Q: The target is a YciI family protein from Pseudomonadota, and the binder is a nanobody.

Target sequence: MNANQPASPEGAPSIASFFIVIATDHPGMSEVRARVRPLHRIWLREHPGHAIYVVHGGPLLDTQGAMDGTLLVVQAAHIDDVHAFVAHDPYVQAGLFAELSVRTWEWTLGRGTS

Starting nanobody: QVQLQESGGGLVQPGGSLRLSCAASGFTSRYSVDYWVRQAPEKGLEWVSTINGNDGSTYYADSVKGRFTVSRDNAKNTLYLQMNSLKPEDAAQYYCAKDLALDDQIWKSYRGQGTQVTVSS

Modelled complex:
């Protein structure tokens, strides 16, 4: 994983941005999600490297309270770091999602309390 | 336009082998995750196997580990599933699928029309 890692000098101003990752499951995938969820949760906590910080994460729920999607808030210097990160998510590798968006996000409310 | 075309299904006896192929065209992407899913009659989709298009890592459902092998031929843009030691519970419509990062914001999932695998007991 070292081929494209830029060095970030200590003491330089941060240029890291926040990104929202939001994904919607394919219909009928609740058993796949349940089976893979332990691996996904380990991957979120134990992902090595300094390219991505996972700030928040959790499932999206349908009107019946069942999990049918995923929301992550991550910090990274570049959106390409987020795409590379997403490609290794056990959920993505299991084919869980019908669609996944990555959007740049400006965190303005609630930031000082985390 | 993204197109995925599966082939190689058929009728096989228990213990037999089949090799499925999926020819892909109509896209350019920086990141991809390729996978096989299957669906038996009146059941939901079941994930079978995945290969990461960027680093070649492979993953398998517990029900197929040791019996199935996923691979890619990048020159032919073709995904394969080698299925050995087939069991009656492997009978299903098999779909190849790709999750593609088509631009800076969106990943889309695409699935082919499927190929039928039948295992006679």
């Amino acid at each position: 994983m070292n081929a494209n890692q830029p060095a970030s000098p200590e003491g330089a101003p941060s240029i890291a941005s926040f990104f929202i990752v939001i994904a919607t499951d394919h219909p009928g995938m609740s058993e796949v999600r349940a089976r893979v969820r332990p691996l996904h949760r380990i991957w979120l906590r134990e992902h090595p490297g300094h390219a991505i910080y996972v700030v928040h994460g959790g499932p999206l729920l349908d009107t019946q309270g069942a999990m049918d999607g995923t929301l992550l808030v991550v910090q990274a210097a570049h959106i390409d770091d987020v795409h590379a990160f997403v490609a290794h998510d056990p959920y993505v590798q299991a084919g869980l999602f019908a669609e996944l968006s990555v959007r740049t996000w400006e965190w303005t409310l609630g930031r000082g309390t985390s | 336009q993204v197109q995925l075309q599966e082939s190689g299904g058929g009728l096989v006896q228990p213990g037999g082998s089949l090799r499925l192929s999926c020819a892909a065209s109509g896209f350019t992407s920086r990141y991809s995750v390729d996978y096989w899913v299957r669906q038996a009659p009146e059941k939901g989709l079941e994930w079978v196997s995945t290969i990461n298009g960027n680093d070649g890592s492979t993953y398998y459902a517990d029900s197929v580990k040791g019996r199935f092998t996923v691979s890619r031929d990048n020159a032919k843009n073709t995904l394969y599933l080698q299925m050995n030691s087939l069991k009656p519970e492997d009978a299903a419509q098999y779909y190849c699928a790709k999750d593609l990062a088509l631009d800076d914001q969106i990943w889309k999932s695409y699935r082919g029309q499927g190929t039928q695998v039948t295992v006679s007991s």

Where do they meet?

A: No binding has been measured, so every structure and outcome here is a computed prediction. The site spans a helical stretch of the target, around Asp80 to Ala94, and a strand from Ala98 to Arg103. The nanobody's CDR1 and CDR2 loops face the helical part, while CDR3 pairs with the strand. Numbering is sequential along each chain, with no antibody scheme.

Q: Binder Asn52 hydrogen-bonds to the backbone of target Ala87, and binder Ile106 rests on target Ser101. True or false: with N52I/I106D, the nanobody binds less well.

A: True, it is predicted to bind less well, and no reliable pose emerges. Losing a hydrogen-bonding side chain or placing an acid near target Glu99 could be responsible.

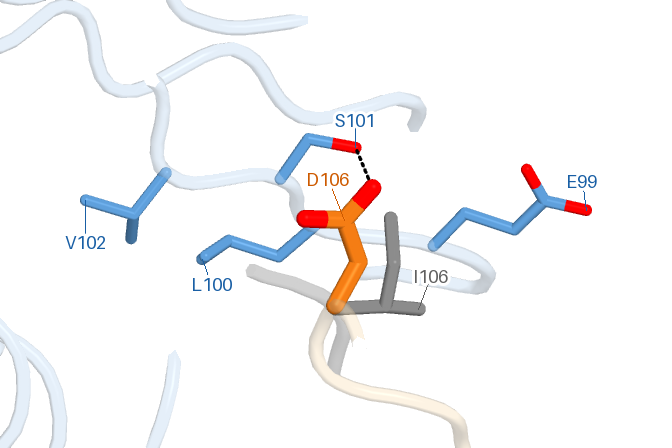
I106D is shown beside target Glu99 to Val102, with the old side chain gray, the new one orange and target residues blue. The close-ups each come from a single predicted structure, whose polar contacts are dashed; a bond that most other predictions lack is treated as absent in the text.

Q: Binder Asn54 grazes target Ala87, and binder Asp103 grazes target His83. Can you tell me whether N54M/D103N damages the starting interface?

A: No, it is predicted to benefit binding, and this becomes the best design so far. Met54 lightly touches target Ala84 and Ala87, while Asn103 still grazes His83. Binder Tyr31 shifts its hydrogen bond from the backbone of target Asp80 to the side chain and leaves Ala84. Methionine may suit the nonpolar alanines, though this variant alone cannot assign credit.

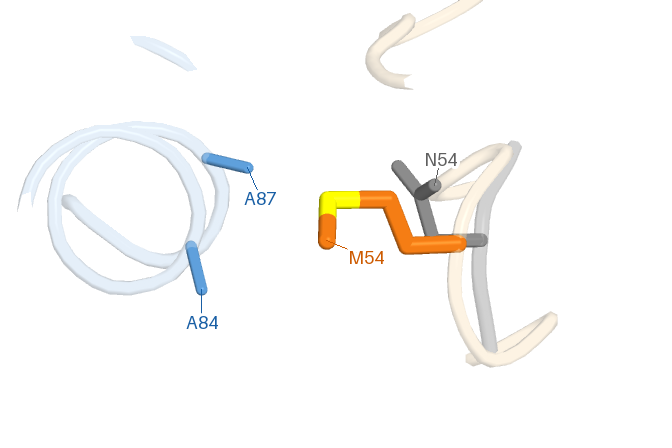
N54M is shown with target Ala84 and Ala87.

Q: Binder Asp34, in CDR1, has no lasting target contact. How does D34M affect affinity?

A: Predicted affinity falls sharply, and the nanobody has no dependable placement. Target contacts do not explain this; the aspartate may support the nanobody's own structure.

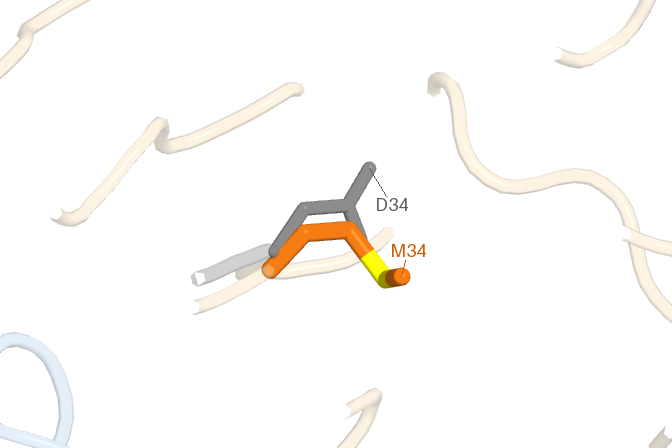
D34M is overlaid on the earlier design's pose, with no target residue close enough to draw.

Q: Binder Tyr31 bonds to target Asp80 and lies against His83, while binder Asp99 brushes target Val92 and Phe97. Does Y31L/D99T make the nanobody stickier?

A: Yes, it is predicted to be stickier, and both changes carry forward. Thr99 packs against Val92, although Leu31 makes no lasting contact and binder Trp107 loses its hydrogen bond to His83. Replacing a charge beside hydrophobic residues plausibly helps, but the two effects are not separated.

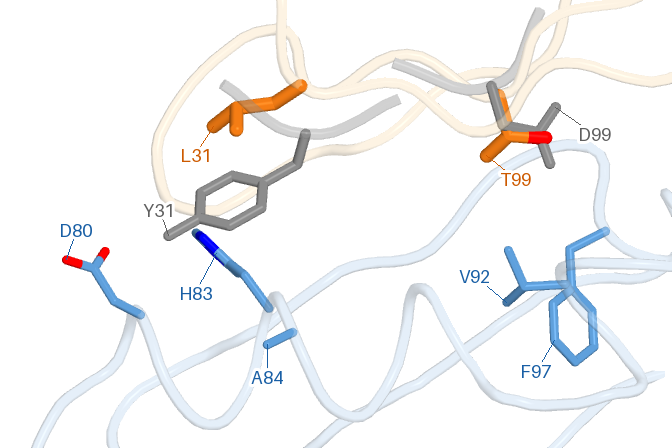
Y31L/D99T is shown with target Asp80, His83, Ala84, Val92 and Phe97.

Q: Binder Thr99 now meets target Val92, and binder Trp107 covers target His83, Val86 and Leu100. With T99Y/W107L, would the complex be more or less stable?

A: Much less stable, in the prediction. Tyr99 reaches target Val92, Gly95 and Phe97, bonding to the last one's backbone. Leu107 keeps the backbone pairing and packing with Leu100 alone, and other packing is lost nearby. Leucine may be too small, or tyrosine may crowd its neighbors.

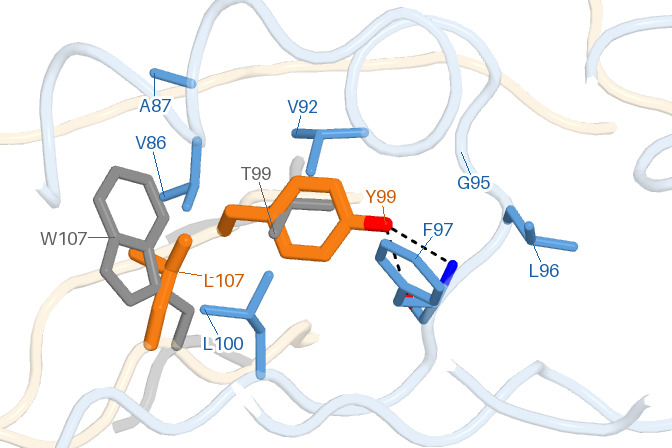
T99Y/W107L is shown with target residues including Val86, Val92, Phe97 and Leu100.

Q: Binder Tyr35 lies on target Gly95, and the backbone of binder Asp104 bonds to target His83. True or false: Y35F/D104G weakens binding relative to the best design so far.

A: True, predicted binding is far weaker, with no trustworthy pose. The tyrosine hydroxyl may matter, or glycine may make CDR3 too flexible.

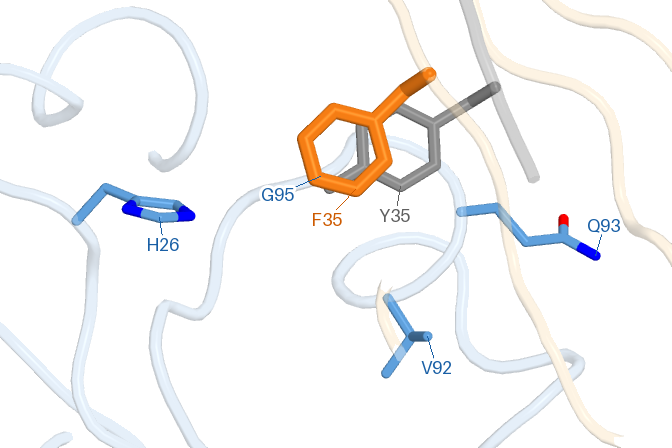
Y35F is shown with target His26, Val92, Gln93 and Gly95.

Q: Binder Asn52 bonds to target Ala87 and His88, and binder Ile106 touches target Glu99 and Ser101. Would N52H/I106T damage the interface?

A: Yes, binding is expected to suffer greatly. His52 keeps the Ala87 bond and packs against target Ala87, His88 and Gln93, but loses the His88 bond. Thr106 retains only Glu99. The added bulk may be a poor trade for a well-placed hydrogen bond, though either change could be at fault.

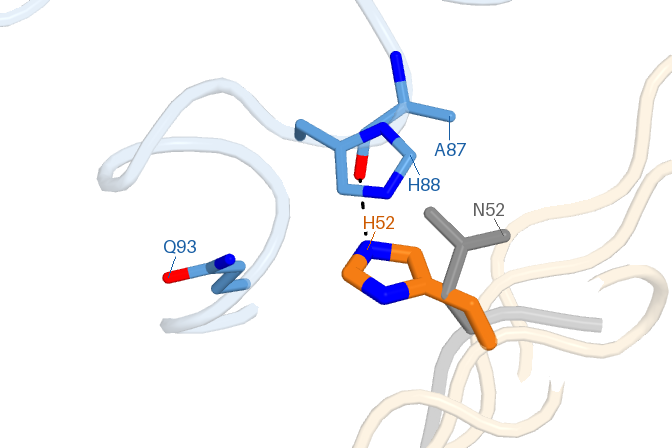
N52H is shown with target Ala87, His88 and Gln93.

Q: Binder Tyr35 covers target Gly95, and binder Met54 now rests on target Ala84. Evaluate the effect of Y35D/M54N on affinity.

A: Computed affinity drops steeply, leaving no convincing pose. Both changes swap a packing side chain for a shorter polar one, which probably suits these surfaces poorly.

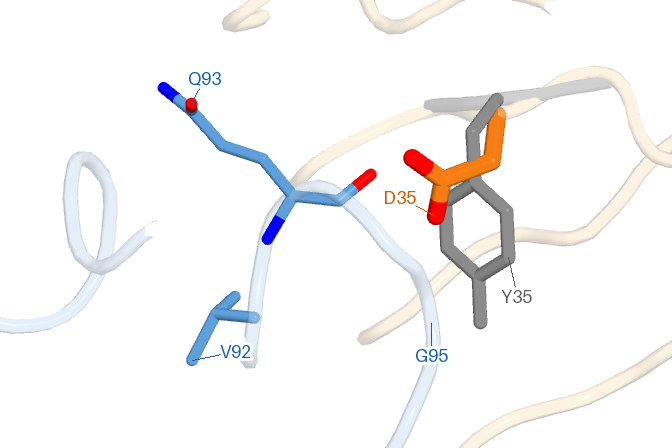
Y35D is overlaid on the earlier design's pose beside target Val92, Gln93 and Gly95.

Q: Binder Asp55 hydrogen-bonds to target His88, and binder Asp104 has its backbone bond to target His83. Does D55P/D104F make the nanobody stickier?

A: No, it is modelled as far less sticky, and its placement is uncertain. Proline cannot replace aspartate's side-chain bond and may distort CDR2, while phenylalanine could add a separate cost.

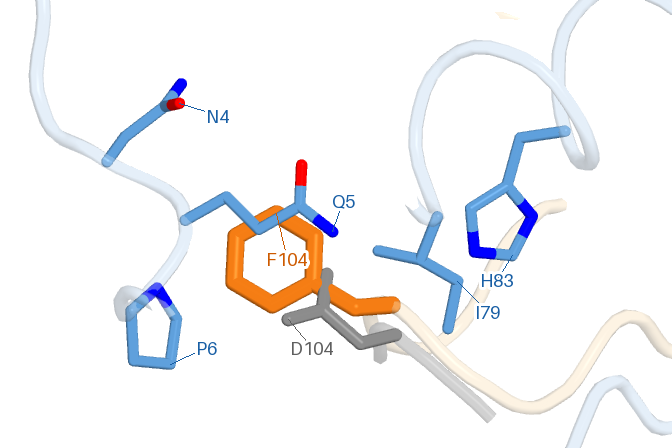
D104F is shown with target Asn4, Gln5, Pro6, Ile79 and His83.

Q: Binder Asn103 only skims target His83. If N103D restored the aspartate, would the complex be more or less stable?

A: About equally stable by prediction, so the best design so far keeps Asn103. Aspartate skims His83 too, though binder Ile106 loses contact with target Glu99. This suggests that Met54 supplies most of the earlier gain from N54M/D103N.

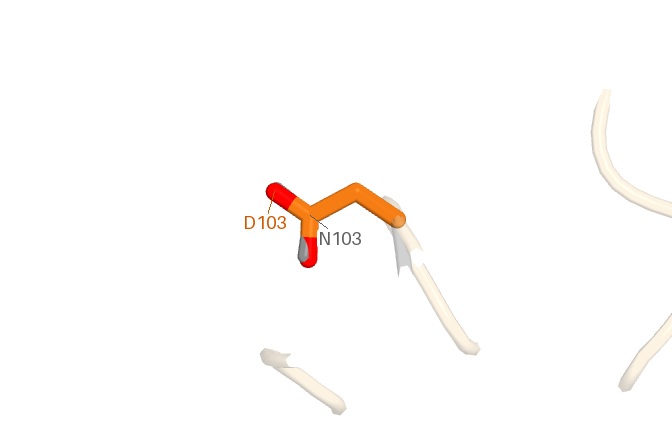
N103D is shown with no target residue near enough to draw.

Q: Binder Thr99 sits against target Val92. True or false: with T99S, the nanobody no longer binds as well.

A: True, predicted binding is weaker. Ser99 loses Val92 and only brushes target Phe97, although binder Trp107 regains its bond to target His83. Since serine keeps the hydroxyl, threonine's methyl group probably provides useful packing.

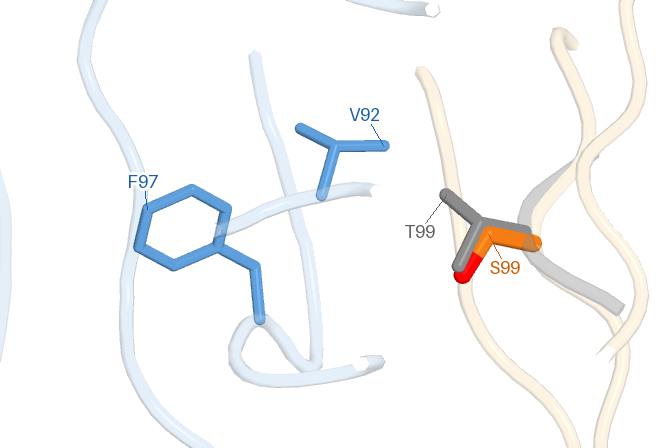
T99S is shown with target Val92 and Phe97.

Q: Binder Met54 contacts target Ala84, and binder Asp104 bonds through its backbone to target His83. Can you say whether M54N/D104Y harms the interface?

A: Yes, binding is predicted to suffer. Asn54 merely grazes target Ala87, while Tyr104 preserves the backbone bond. Lost methionine packing is a plausible cause, but the tyrosine may contribute.

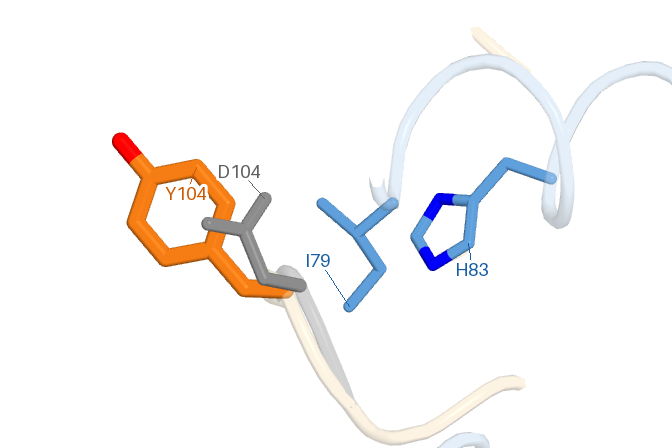
D104Y is shown with target Ile79 and His83.

Q: Binder Asp55 bonds to target His88, while binder Trp107 lies across target His83, Val86 and Leu100. What does D55S/W107Y do to affinity?

A: Predicted affinity decreases greatly, and the variant has no clear pose. Serine may be too short to reach His88, and tyrosine may not span the surface that tryptophan's double ring covers. Either could account for the loss.

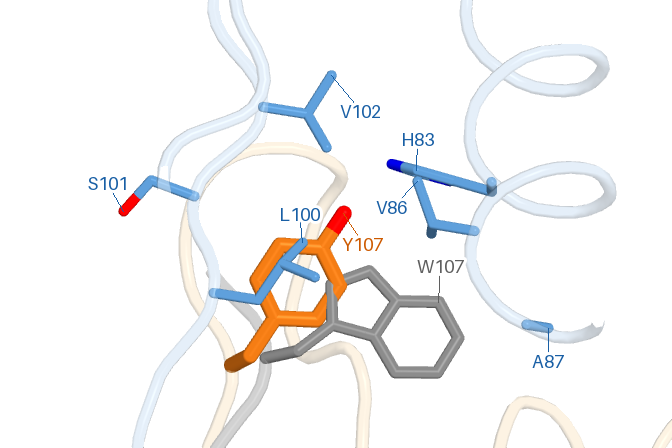
W107Y is overlaid on the earlier design's pose beside target residues including His83, Val86, Ala87 and Leu100.

Q: Binder Ala101, in CDR3, makes no consistent contact with the target. Does A101L make the nanobody stickier?

A: Yes, it is predicted to be stickier, making this the best design so far. Leu101 packs against target His83, and binder Trp107 again hydrogen-bonds to that histidine, though binder Ile106 leaves target Ser101. The longer side chain probably fills space that alanine cannot reach and steadies the histidine ring.

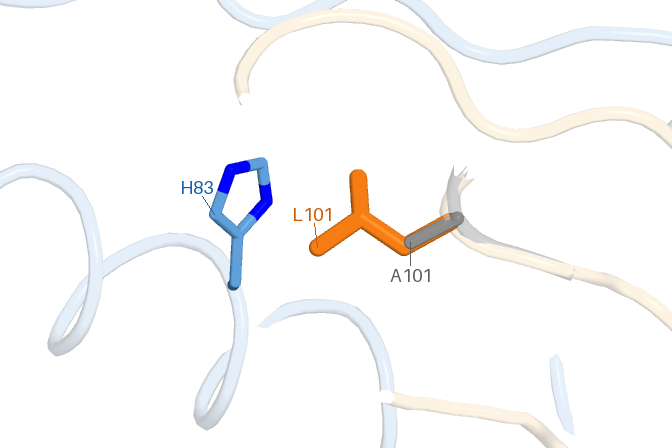
A101L is shown with target His83.

Q: Binder Thr50 touches target Gln93 and bonds to its backbone. Binder Gln105 pairs backbones with target Val102 and rests on target Arg103. With T50L/Q105L, would the complex be more or less stable?

A: It is computed to be less stable. Leu105 keeps both contacts, while Leu50 still touches Gln93 but loses the hydrogen bond. Other contacts rearrange: binder Tyr35 gains a bond to the backbone of target Val92, while binder Val33 and Tyr59 lose packing. The missing threonine hydroxyl is a likely cause, though it is not isolated here.

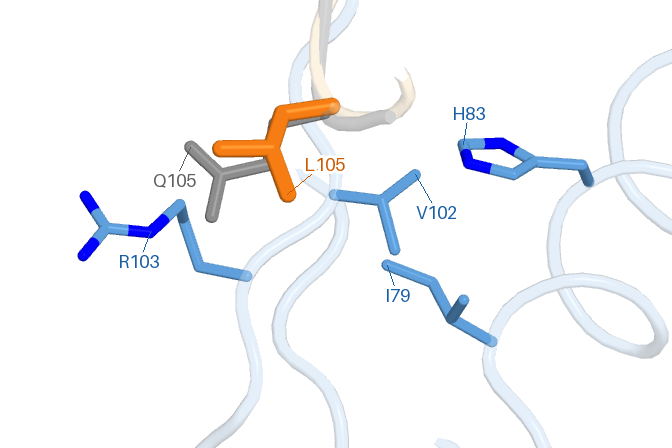
Q105L is shown with target Ile79, His83, Val102 and Arg103.

Q: Binder Leu101 leans on target His83, and the side chain of binder Gln105 lies along target Arg103. True or false: with L101Q/Q105S, the nanobody binds less well than the best design so far.

A: True, modelled binding is weaker. Gln101 still touches His83 and even adds a hydrogen bond. Ser105 keeps the backbone pairing with target Val102 but loses Arg103. Serine may be too short, or burying glutamine's polar amide may cost more than its new bond returns.

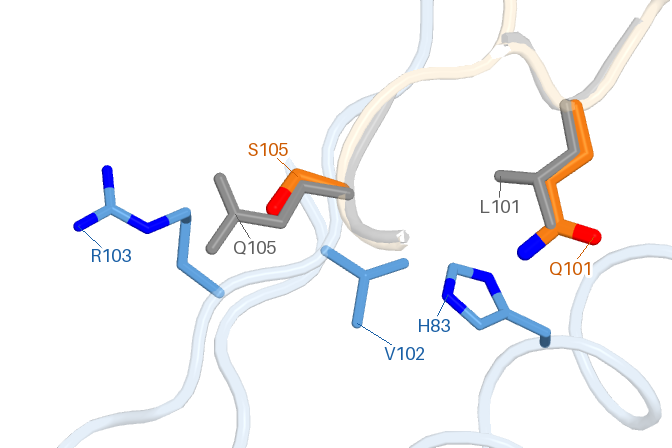
L101Q/Q105S is shown with target His83, Val102 and Arg103.

Q: Binder Trp107 now bonds to target His83 and covers it along with target Val86, Ala87 and Leu100. Could you tell me whether W107T damages the interface?

A: Yes, binding is predicted to suffer badly, and no reliable pose remains. This single change isolates the tryptophan's importance. Its large ring probably ties the target's helix to the neighboring strand, a span that threonine cannot cover.

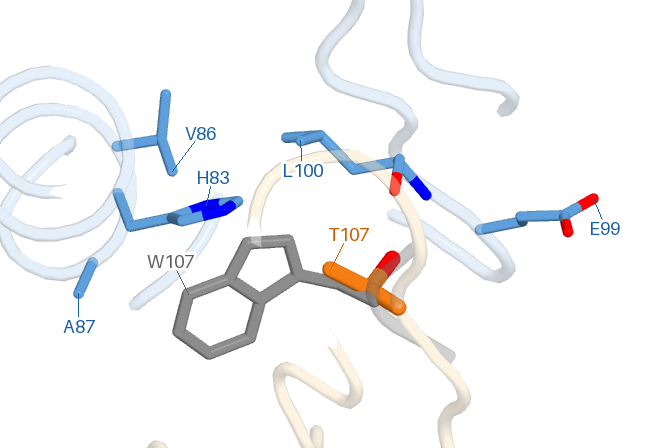
W107T is overlaid on the earlier design's pose beside target His83, Val86, Ala87, Glu99 and Leu100.

Q: Binder Asn52 and Asp55 both hydrogen-bond to target His88, and Asn52 also bonds to the backbone of target Ala87. Evaluate the effect of N52H/D55S on affinity.

A: Expected affinity decreases. His52 keeps the Ala87 bond, touches His88 and adds a bond to target Gln93, while Ser55 only brushes His88. Both hydrogen bonds to that histidine disappear, and binder Met54 leaves target Ala84. The new contacts apparently do not repay those losses.

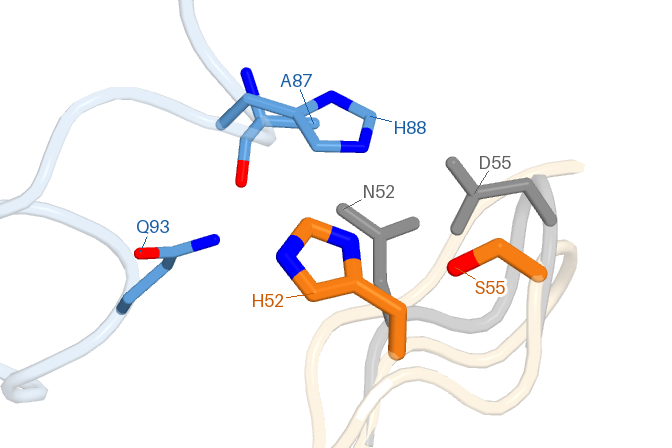
N52H/D55S is shown with target Ala87, His88 and Gln93.

Q: Binder Gln105 contacts target Val102 and Arg103. Binder Ser109 bonds to target His26 and pairs backbones with target Ala98. Does Q105N/S109A make the nanobody stickier?

A: No, it is predicted to be about equally sticky, so neither change carries forward. Asn105 keeps both contacts and adds a bond to the backbone of Val102. Ala109 stays paired with Ala98 but loses the His26 bond. That bond may be dispensable, or the two changes may offset each other.

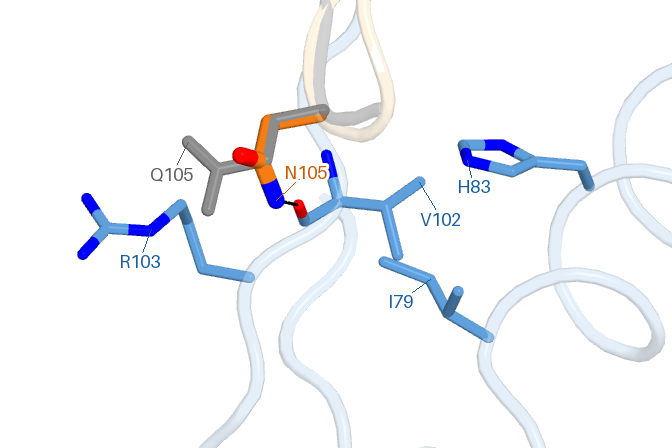
Q105N is shown with target Ile79, His83, Val102 and Arg103.

Q: Which design is best overall?

A: The one carrying Y31L/N54M/D99T/A101L/D103N. It is predicted to bind far better than the start, with a confidently modelled interface.

Final nanobody: QVQLQESGGGLVQPGGSLRLSCAASGFTSRLSVDYWVRQAPEKGLEWVSTINGMDGSTYYADSVKGRFTVSRDNAKNTLYLQMNSLKPEDAAQYYCAKTLLLNDQIWKSYRGQGTQVTVSS

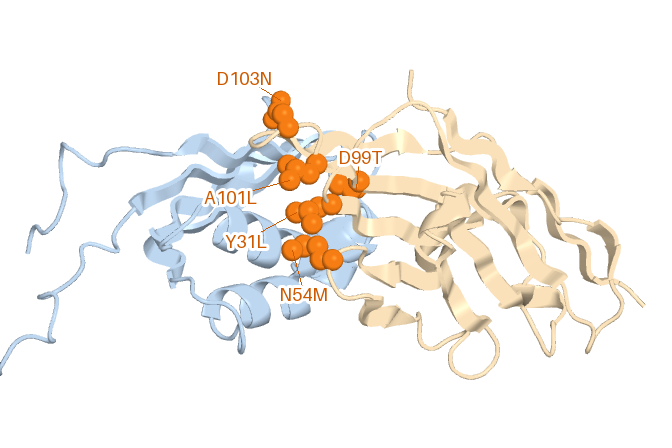
The whole final complex is shown with the target pale blue, the binder pale orange and the side chains that differ from the start as orange spheres.

Q: What does this target want from a binder?

A: The predictions favor a CDR3 whose backbone pairs with the target's strand through binder positions 105, 107 and 109, anchored by tryptophan at 107. They also favor nonpolar packing on the helical part: binder Leu101 on target His83, binder Thr99 on target Val92 and probably binder Met54 on target Ala84. In CDR2 they appear to favor short polar side chains, with Thr50 bonding to the backbone of target Gln93, and Asn52 and Asp55 to target His88.

Binder position 103 accepts asparagine or aspartate, and Asn105 is tolerated together with Ala109. The predictions argue against shrinking binder Trp107 or Thr99, trading CDR2 hydrogen bonds for bulk, or putting methionine in place of Asp34. Binder Tyr35, Asp104 and Ile106 are also safer left alone, although the evidence there comes only from paired changes.